# A nanobody against a RelE/ParE family toxin

The target was a type II toxin-antitoxin system RelE/ParE family toxin from Alteromonadaceae.

Target sequence: MSKYKIIFALEAKQDLIEIQNYIYEDSQSLAIADNFVLDLFQTLTGSLPSFPFKHPVYKRNIRKFVFPEHTHYCAYFKVDEVQSQIIVLAITNTSQYTRYRDL

Starting nanobody, numbered sequentially along the chain: EVQLVESGGGLVQAGGSLGLSCSASGLTGRIPLAGWYRQAPGKQREFVARIYDEDMTIYADTVKGRFTISRDNAKNTVYLQMNSLKPEDTAVYYCSSLTWRGRFYWGQGTLVTVSS

Here is the predicted structure of the unmutated complex.
Amino acid sequence: MSKYKIIFALEAKQDLIEIQNYIYEDSQSLAIADNFVLDLFQTLTGSLPSFPFKHPVYKRNIRKFVFPEHTHYCAYFKVDEVQSQIIVLAITNTSQYTRYRDL
Amino acid sequence: EVQLVESGGGLVQAGGSLGLSCSASGLTGRIPLAGWYRQAPGKQREFVARIYDEDMTIYADTVKGRFTISRDNAKNTVYLQMNSLKPEDTAVYYCSSLTWRGRFYWGQGTLVTVSS
Repeated sequence: MSKYKIIFALEAKQDLIEIQNYIYEDSQSLAIADNFVLDLFQTLTGSLPSFPFKHPVYKRNIRKFVFPEHTHYCAYFKVDEVQSQIIVLAITNTSQYTRYRDL
Repeated sequence: EVQLVESGGGLVQAGGSLGLSCSASGLTGRIPLAGWYRQAPGKQREFVARIYDEDMTIYADTVKGRFTISRDNAKNTVYLQMNSLKPEDTAVYYCSSLTWRGRFYWGQGTLVTVSS
């Protein structure tokens, strides 16, 4: 089961930029902001490939991952079993109004 | 002790290309996140490009399609290939590295001037 390759959709990559900008504006530190987004990235790449189906379905074929160390953030992803890929669709703050409510 | 040294800056005409490199010394092991930022006169430092583990790359909208970030882990070197340069790309370019222990490093910067 640890055979899935993680791919980030363009929108998810943009989400990481926006999150980094937000943390930077709040902390005024690029070190804090870059550490935060690196931690999100490493958490996803370390958690999803092994057991992607343990994470609950959000809608249709889209699953939701809540970051254990940052529970106010989540990621939405789908699994392409034919190509053995995990596609990260979005990374967002769980309490914010976002485009992901219409997934 | 870790030092980042940028090189490759210079004067180039609009439409031209320039390759920057950032050599890291004093690091052991792979760098999980590296990037490039730039600062134009009178402006705040802004994000240009970032490269993560597994070579996932992210670009600012203003450079997407024109710039390419890459790295050579054997040399502890990060590159920024800049094509189709515009006068608004004129800035001091800084590389950055974030180590496994969360230590963040900046280079001293290299000046890129794009003439019209």

All structures and outcomes described here were predicted by computation, and none was measured.

## Leu33 to Gly, Tyr52 to Trp, Gly102 to Val

The first candidate combined Leu33 to Gly, Tyr52 to Trp and Gly102 to Val, and scored far below the starting design, with no reliable pose. Binder Leu33 (CDR1) and Tyr52 (CDR2) had both rested on target Leu38, while the backbone of Gly102 (CDR3) hydrogen-bonded to target Asn35. Lost packing, a crowded ring or a stiffened loop could each have been responsible.

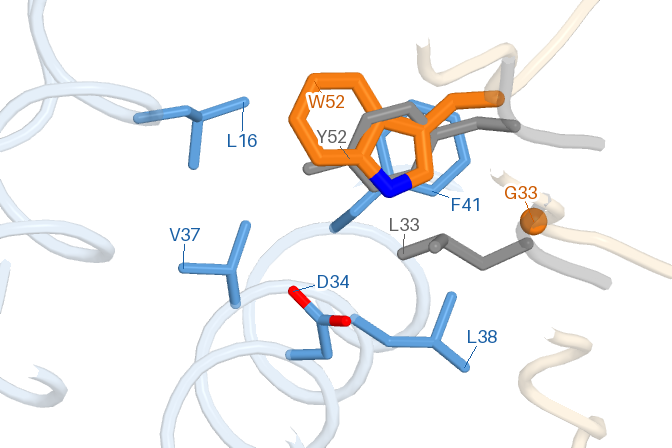
Tyr52 to Trp and Leu33 to Gly near target Leu38 and Phe41, with old side chains gray, new ones orange and target residues blue. These views use one predicted model apiece and draw its polar contacts as dashes; the text follows the consensus of the predictions, so the two can differ.

## Tyr52 to Gly, Tyr59 to Ile, Phe104 to Asn

With Tyr52 to Gly, Tyr59 to Ile and Phe104 to Asn, the modelled interface deteriorated sharply and the binder could not be placed with confidence. The Tyr52 ring had covered target Leu38 and Phe41, and Phe104 (CDR3) had covered target Leu30, Ala31 and Asp34. Removing these rings probably mattered more than changing Tyr59 (CDR2), which only grazed target Ile17.

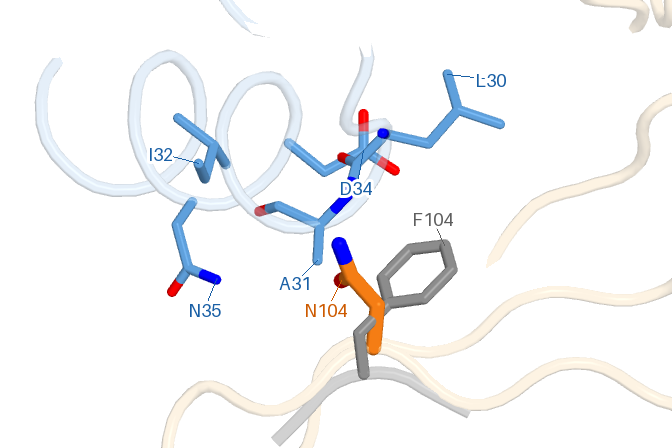
Phe104 to Asn, overlaid on the earlier pose beside target Leu30, Ala31 and Asp34.

## Pro32 to Asn, Ile58 to Arg, Tyr59 to Phe

Pro32 to Asn, Ile58 to Arg and Tyr59 to Phe were together strongly disfavored by the calculation, leaving the pose uncertain. Pro32 (CDR1) had lain against target Leu38, and Ile58 (CDR2) against target Lys13, Leu16 and Ile17. Arginine would bring a positive charge to a largely nonpolar patch beside a lysine, although its effect was not isolated.

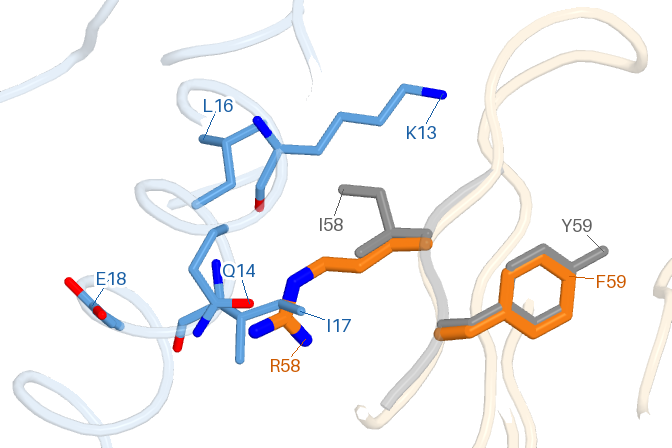
Ile58 to Arg and Tyr59 to Phe, overlaid on the earlier pose near target Lys13, Leu16 and Ile17.

## Ile58 to Tyr

Ile58 to Tyr came out far behind in the prediction, without a dependable binding mode. The compact, branched isoleucine had fitted against the target helix at Lys13, Leu16 and Ile17, where a long, flat ring may have lacked room.

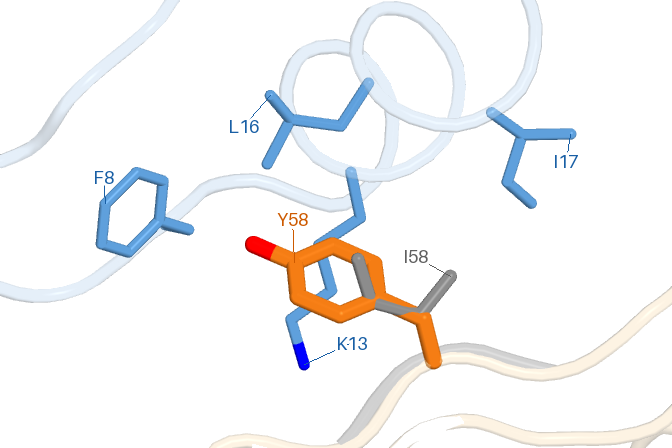
Ile58 to Tyr, overlaid on the earlier pose with target Phe8, Lys13, Leu16 and Ile17.

## Leu98 to Met, Phe104 to Arg

The candidate carrying Leu98 to Met and Phe104 to Arg scored far below the starting design, and no trustworthy pose emerged. Leu98 (CDR3) had packed against target Asp34, Asn35 and Leu38, just along the helix from the patch covered by binder Phe104. Both new side chains were long and flexible, and may have matched this surface poorly.

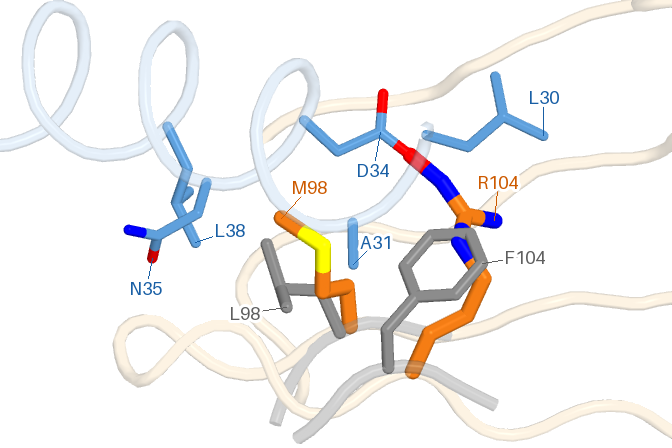
Leu98 to Met and Phe104 to Arg beside target Leu30, Ala31, Asp34, Asn35 and Leu38.

## Leu98 to Gln

Under Leu98 to Gln alone, the modelled interface deteriorated severely and the pose became unreliable. Glutamine extends farther than leucine, so its amide may have fitted badly in the space against target Asp34, Asn35 and Leu38.

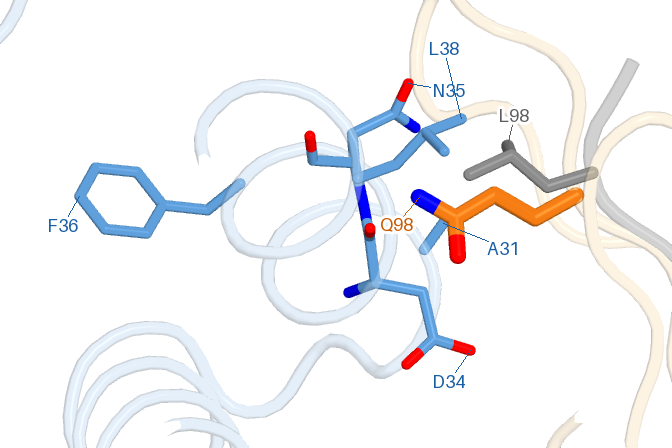
Leu98 to Gln, overlaid on the earlier pose near target Asp34, Asn35 and Leu38.

## Phe104 to Ile

Phe104 to Ile finished about level with the starting design, which remained the current lead. Isoleucine kept the contact with target Ala31 but no longer reached Leu30 or Asp34. A smaller hydrophobic group apparently sufficed here.

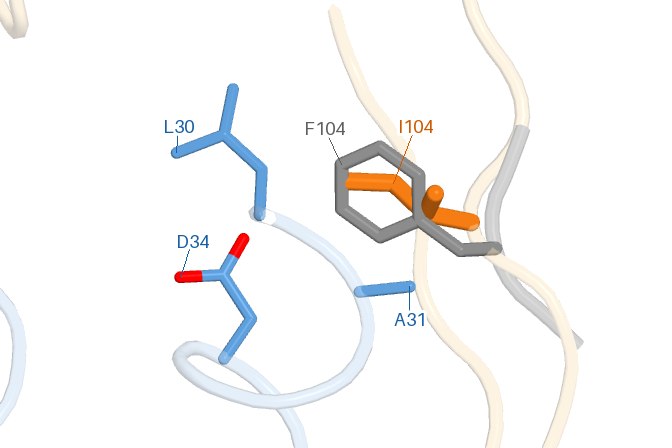
Phe104 to Ile beside target Leu30, Ala31 and Asp34.

## Leu98 to Asn

Leu98 to Asn came out ahead in the prediction and became the current lead. In place of leucine's broader packing against target Asp34, Asn35 and Leu38, asparagine formed a hydrogen bond to Asn35. It is close to leucine in length and branching, and one carbon shorter than glutamine, which suggests that reach mattered more here than polarity.

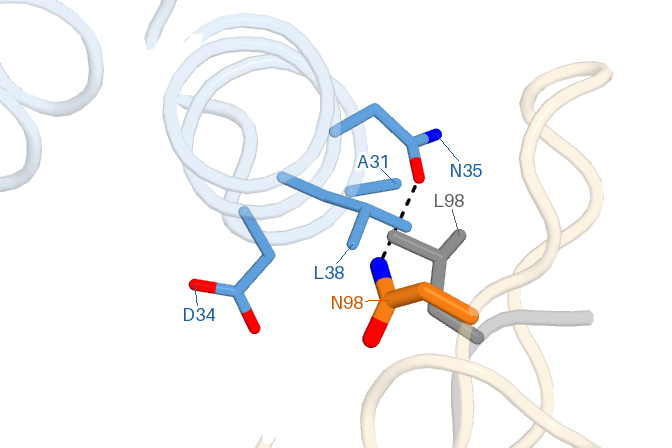
Leu98 to Asn beside target Asp34, Asn35 and Leu38.

## Arg50 to Trp, Asp53 to Lys, Phe104 to Tyr

With Arg50 to Trp, Asp53 to Lys and Phe104 to Tyr, the modelled interface improved, and all three were carried forward. Position 50 (CDR2) gave up a salt bridge to target Asp34 and instead laid an indole ring against target Leu16, Ile17, Gln20 and Val37. Tyr104 kept the packing on target Ala31 and Asp34, reached Leu30 and hydrogen-bonded to Asp34. Position 53 (CDR2) stayed peripheral, brushing target Thr45 rather than Phe41 and Gln42.

Nearby, binder Tyr52 gained packing on target Gln42 and a hydrogen bond to Thr45. Binder Leu33 traded target Asp34 for Phe41, and Met56 lost target Lys13. Covering nonpolar surface while giving the aspartate another partner was a plausible benefit, but no single replacement could be credited.

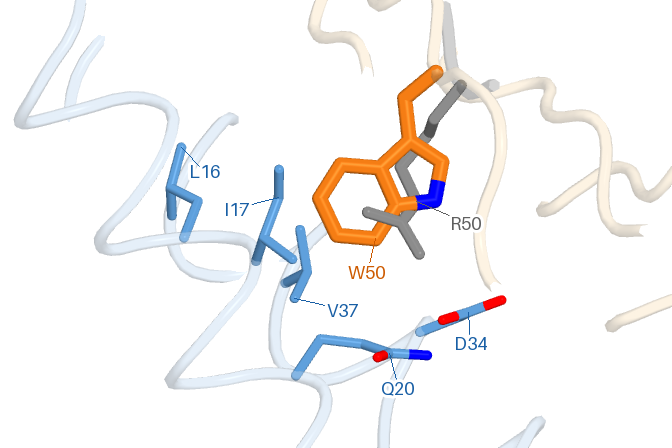
Arg50 to Trp among target Leu16, Ile17, Gln20, Asp34 and Val37.

## Lys53 to Asp

Lys53 to Asp scored far below the current lead and gave no credible pose. Lysine had made only glancing contact with target Thr45, so the contacts did not explain a loss this large.

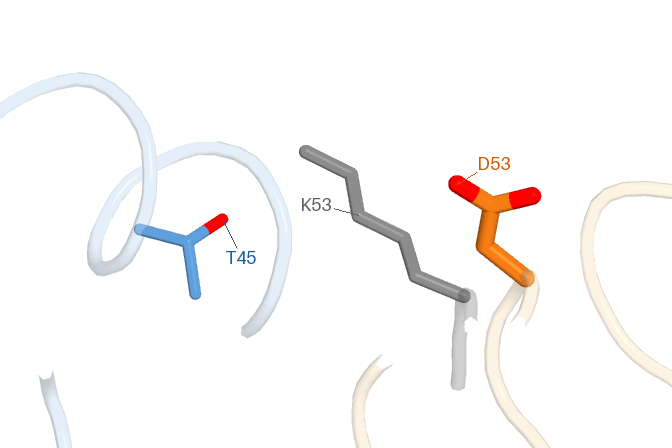
Lys53 to Asp near target Thr45.

## Ile58 to Ser

The calculation heavily disfavored Ile58 to Ser, and the binder's placement became uncertain. In the current lead, isoleucine touched target Lys13, Leu16, Ile17 and Phe41. Small, polar serine would probably leave this patch uncovered, whereas tyrosine may have overfilled it.

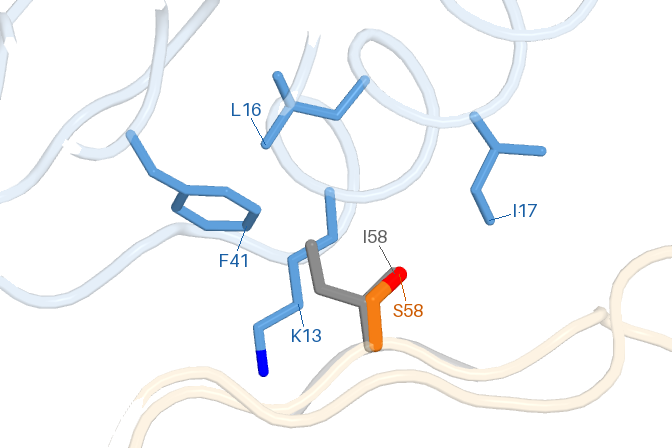
Ile58 to Ser, overlaid on the earlier pose with target Lys13, Leu16, Ile17 and Phe41.

## Leu33 to Ser, Asp55 to Ile

Leu33 to Ser with Asp55 to Ile fell far behind in the prediction, with no convincing pose. Leu33 had packed against target Leu38 and Phe41, while Asp55 (CDR2) only skimmed target Lys5. Lost hydrophobic contact was the more obvious explanation, though isoleucine could also have disturbed the loop.

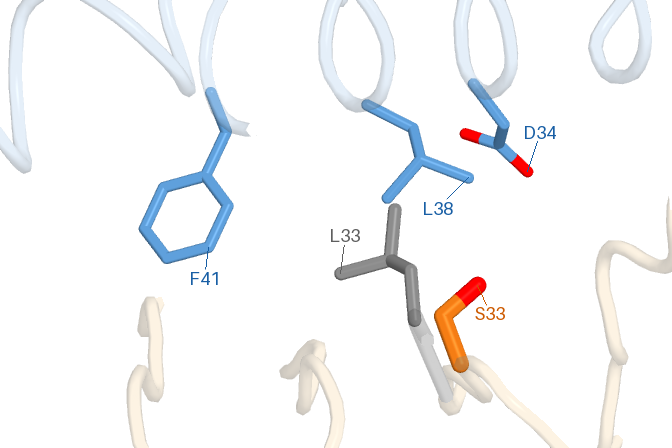
Leu33 to Ser beside target Asp34, Leu38 and Phe41.

## Tyr52 to Phe

Tyr52 to Phe was favored by the calculation and became the current lead. Without its hydroxyl, the ring lost the hydrogen bond to target Thr45 and its packing on Gln42 and Thr45, but kept Leu38 and Phe41 and gained Val37. Binder Met56 regained target Lys13, while Leu33 and Ile58 lost target Phe41. Settling into a wholly nonpolar patch seemed to be worth more than the hydrogen bond.

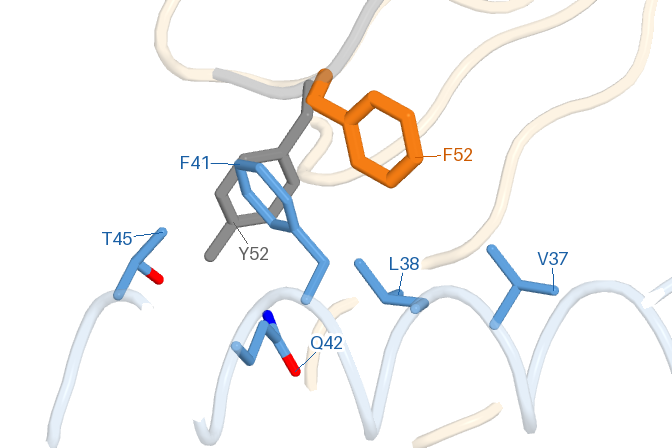
Tyr52 to Phe among target Val37, Leu38, Phe41, Gln42 and Thr45.

## Leu33 to Tyr, Phe52 to Tyr, Tyr59 to Ile

Combining Leu33 to Tyr, Phe52 to Tyr and Tyr59 to Ile made the modelled interface deteriorate drastically, and no firm pose was found. Leu33 and Phe52 had shared target Leu38, so a pair of tyrosines may have crowded it. Tyr59 had scarcely met target Ile17, but its replacement could not be ruled out as a cause.

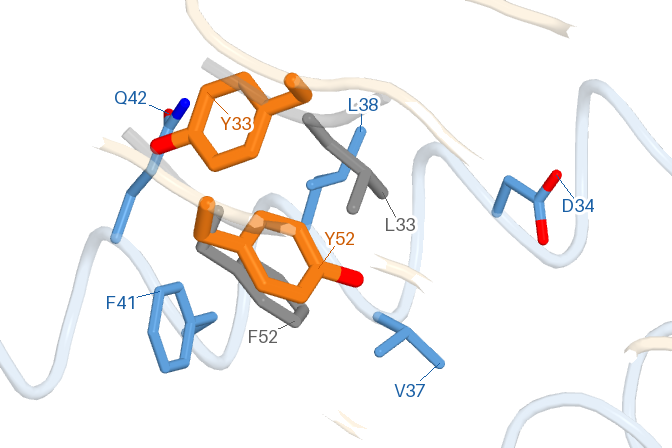
Phe52 to Tyr and Leu33 to Tyr near target Val37, Leu38 and Phe41.

## Ile58 to Leu

Ile58 to Leu scored below the current lead. Leucine still touched target Lys13, Leu16 and Ile17, but the binder's Thr57 lost its backbone hydrogen bond to Lys13. Binder Trp50 also lost target Leu16, and Phe52 lost target Val37. Moving the side chain's branch point apparently shifted the surrounding CDR2 residues.

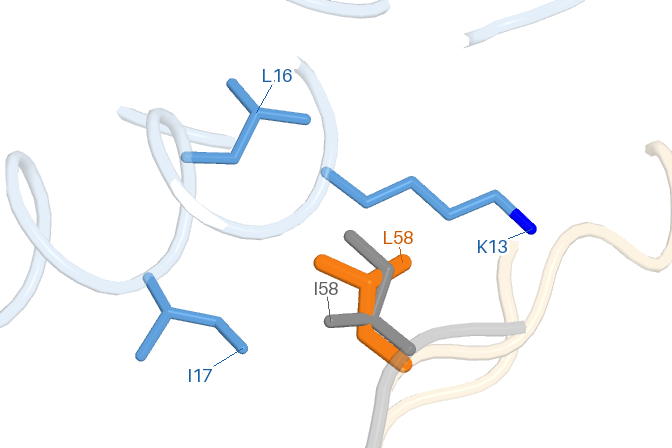
Ile58 to Leu against target Lys13, Leu16 and Ile17.

## Lys53 to Asp, Asn98 to Leu

Lys53 to Asp and Asn98 to Leu together came out ahead in the prediction, giving a new lead. Asn98 had hydrogen-bonded to target Asn35 and touched Leu38, whereas leucine packed against Asp34, Asn35 and Leu38. Lys53 had held no stable contact, and aspartate merely grazed target Phe41. Binder Tyr104 lost target Leu30.

Both replacements restored starting residues and ran against earlier results. Their value evidently depended on each other or on the neighbors, which now included Phe52, in a way the contacts did not explain.

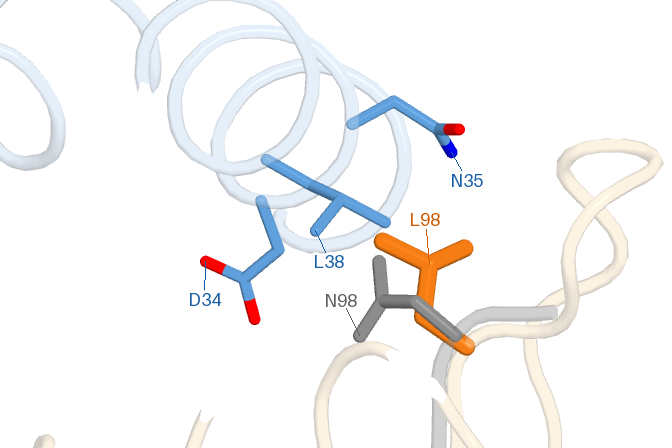
Asn98 to Leu beside target Asp34, Asn35 and Leu38.

## Phe52 to Tyr, Ile58 to Leu

Phe52 to Tyr plus Ile58 to Leu scored far below the current lead and lacked a reliable pose. Phe52 had covered target Val37, Leu38 and Phe41, and Ile58 had covered target Lys13, Leu16 and Ile17. Each incoming residue had been the less favored option in an earlier comparison, and disturbing both patches may have compounded the cost.

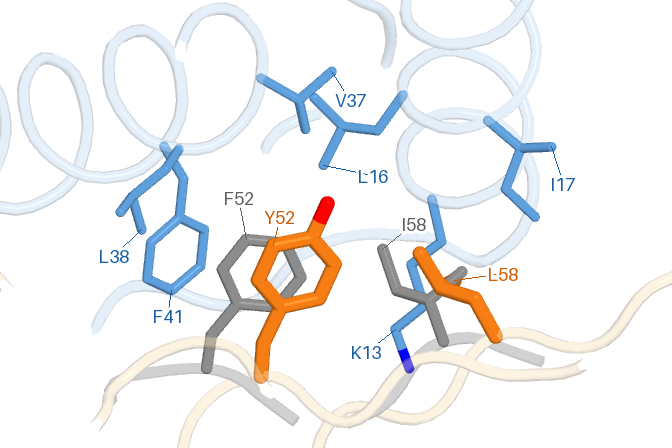
Phe52 to Tyr and Ile58 to Leu with target Lys13, Leu16, Ile17, Val37, Leu38 and Phe41.

## The resulting design

The best design overall kept Arg50 to Trp, Tyr52 to Phe and Phe104 to Tyr. It scored far above the start, and its interface was predicted with confidence.

Final nanobody sequence: EVQLVESGGGLVQAGGSLGLSCSASGLTGRIPLAGWYRQAPGKQREFVAWIFDEDMTIYADTVKGRFTISRDNAKNTVYLQMNSLKPEDTAVYYCSSLTWRGRYYWGQGTLVTVSS

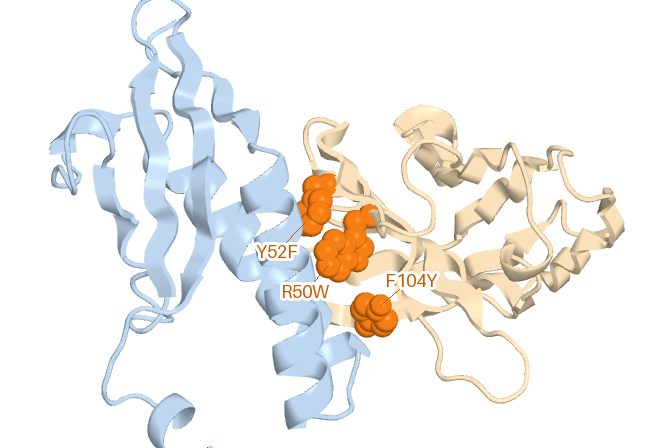
The final complex, with the target pale blue, the binder pale orange and side chains that differ from the start as orange spheres.

## What the predictions favored against this target

The predictions favored close hydrophobic coverage of the target's helical surface around Leu16, Ile17, Val37, Leu38 and Phe41. CDR2 supplied much of it through a large ring at Trp50, a ring without a hydroxyl at Phe52, the branched Ile58, and Met56 reaching target Phe8. Binder Pro32, Leu33 and Leu98 gathered around target Leu38, while framework Phe47 met target Ile17, and Tyr37 and Trp106 met target Leu30.

Hydrogen bonds complemented this packing. Binder Tyr37 and Tyr104 engaged target Asp34 in place of the original salt bridge, and the backbones of binder Thr57 and Gly102 held target Lys13 and Asn35. Position 104 suited a hydrophobic or aromatic side chain, and position 98 a compact, branched leucine or asparagine, depending on context.

The calculation disfavored every replacement tried at Ile58, even leucine, as well as glutamine at 98. Candidates that shrank or enlarged Leu33, put glycine or tryptophan at 52, or put asparagine or arginine at 104 also fell far behind, though always with other replacements present. The preferred charge at position 53 varied with the rest of the binder, so it offered no general rule.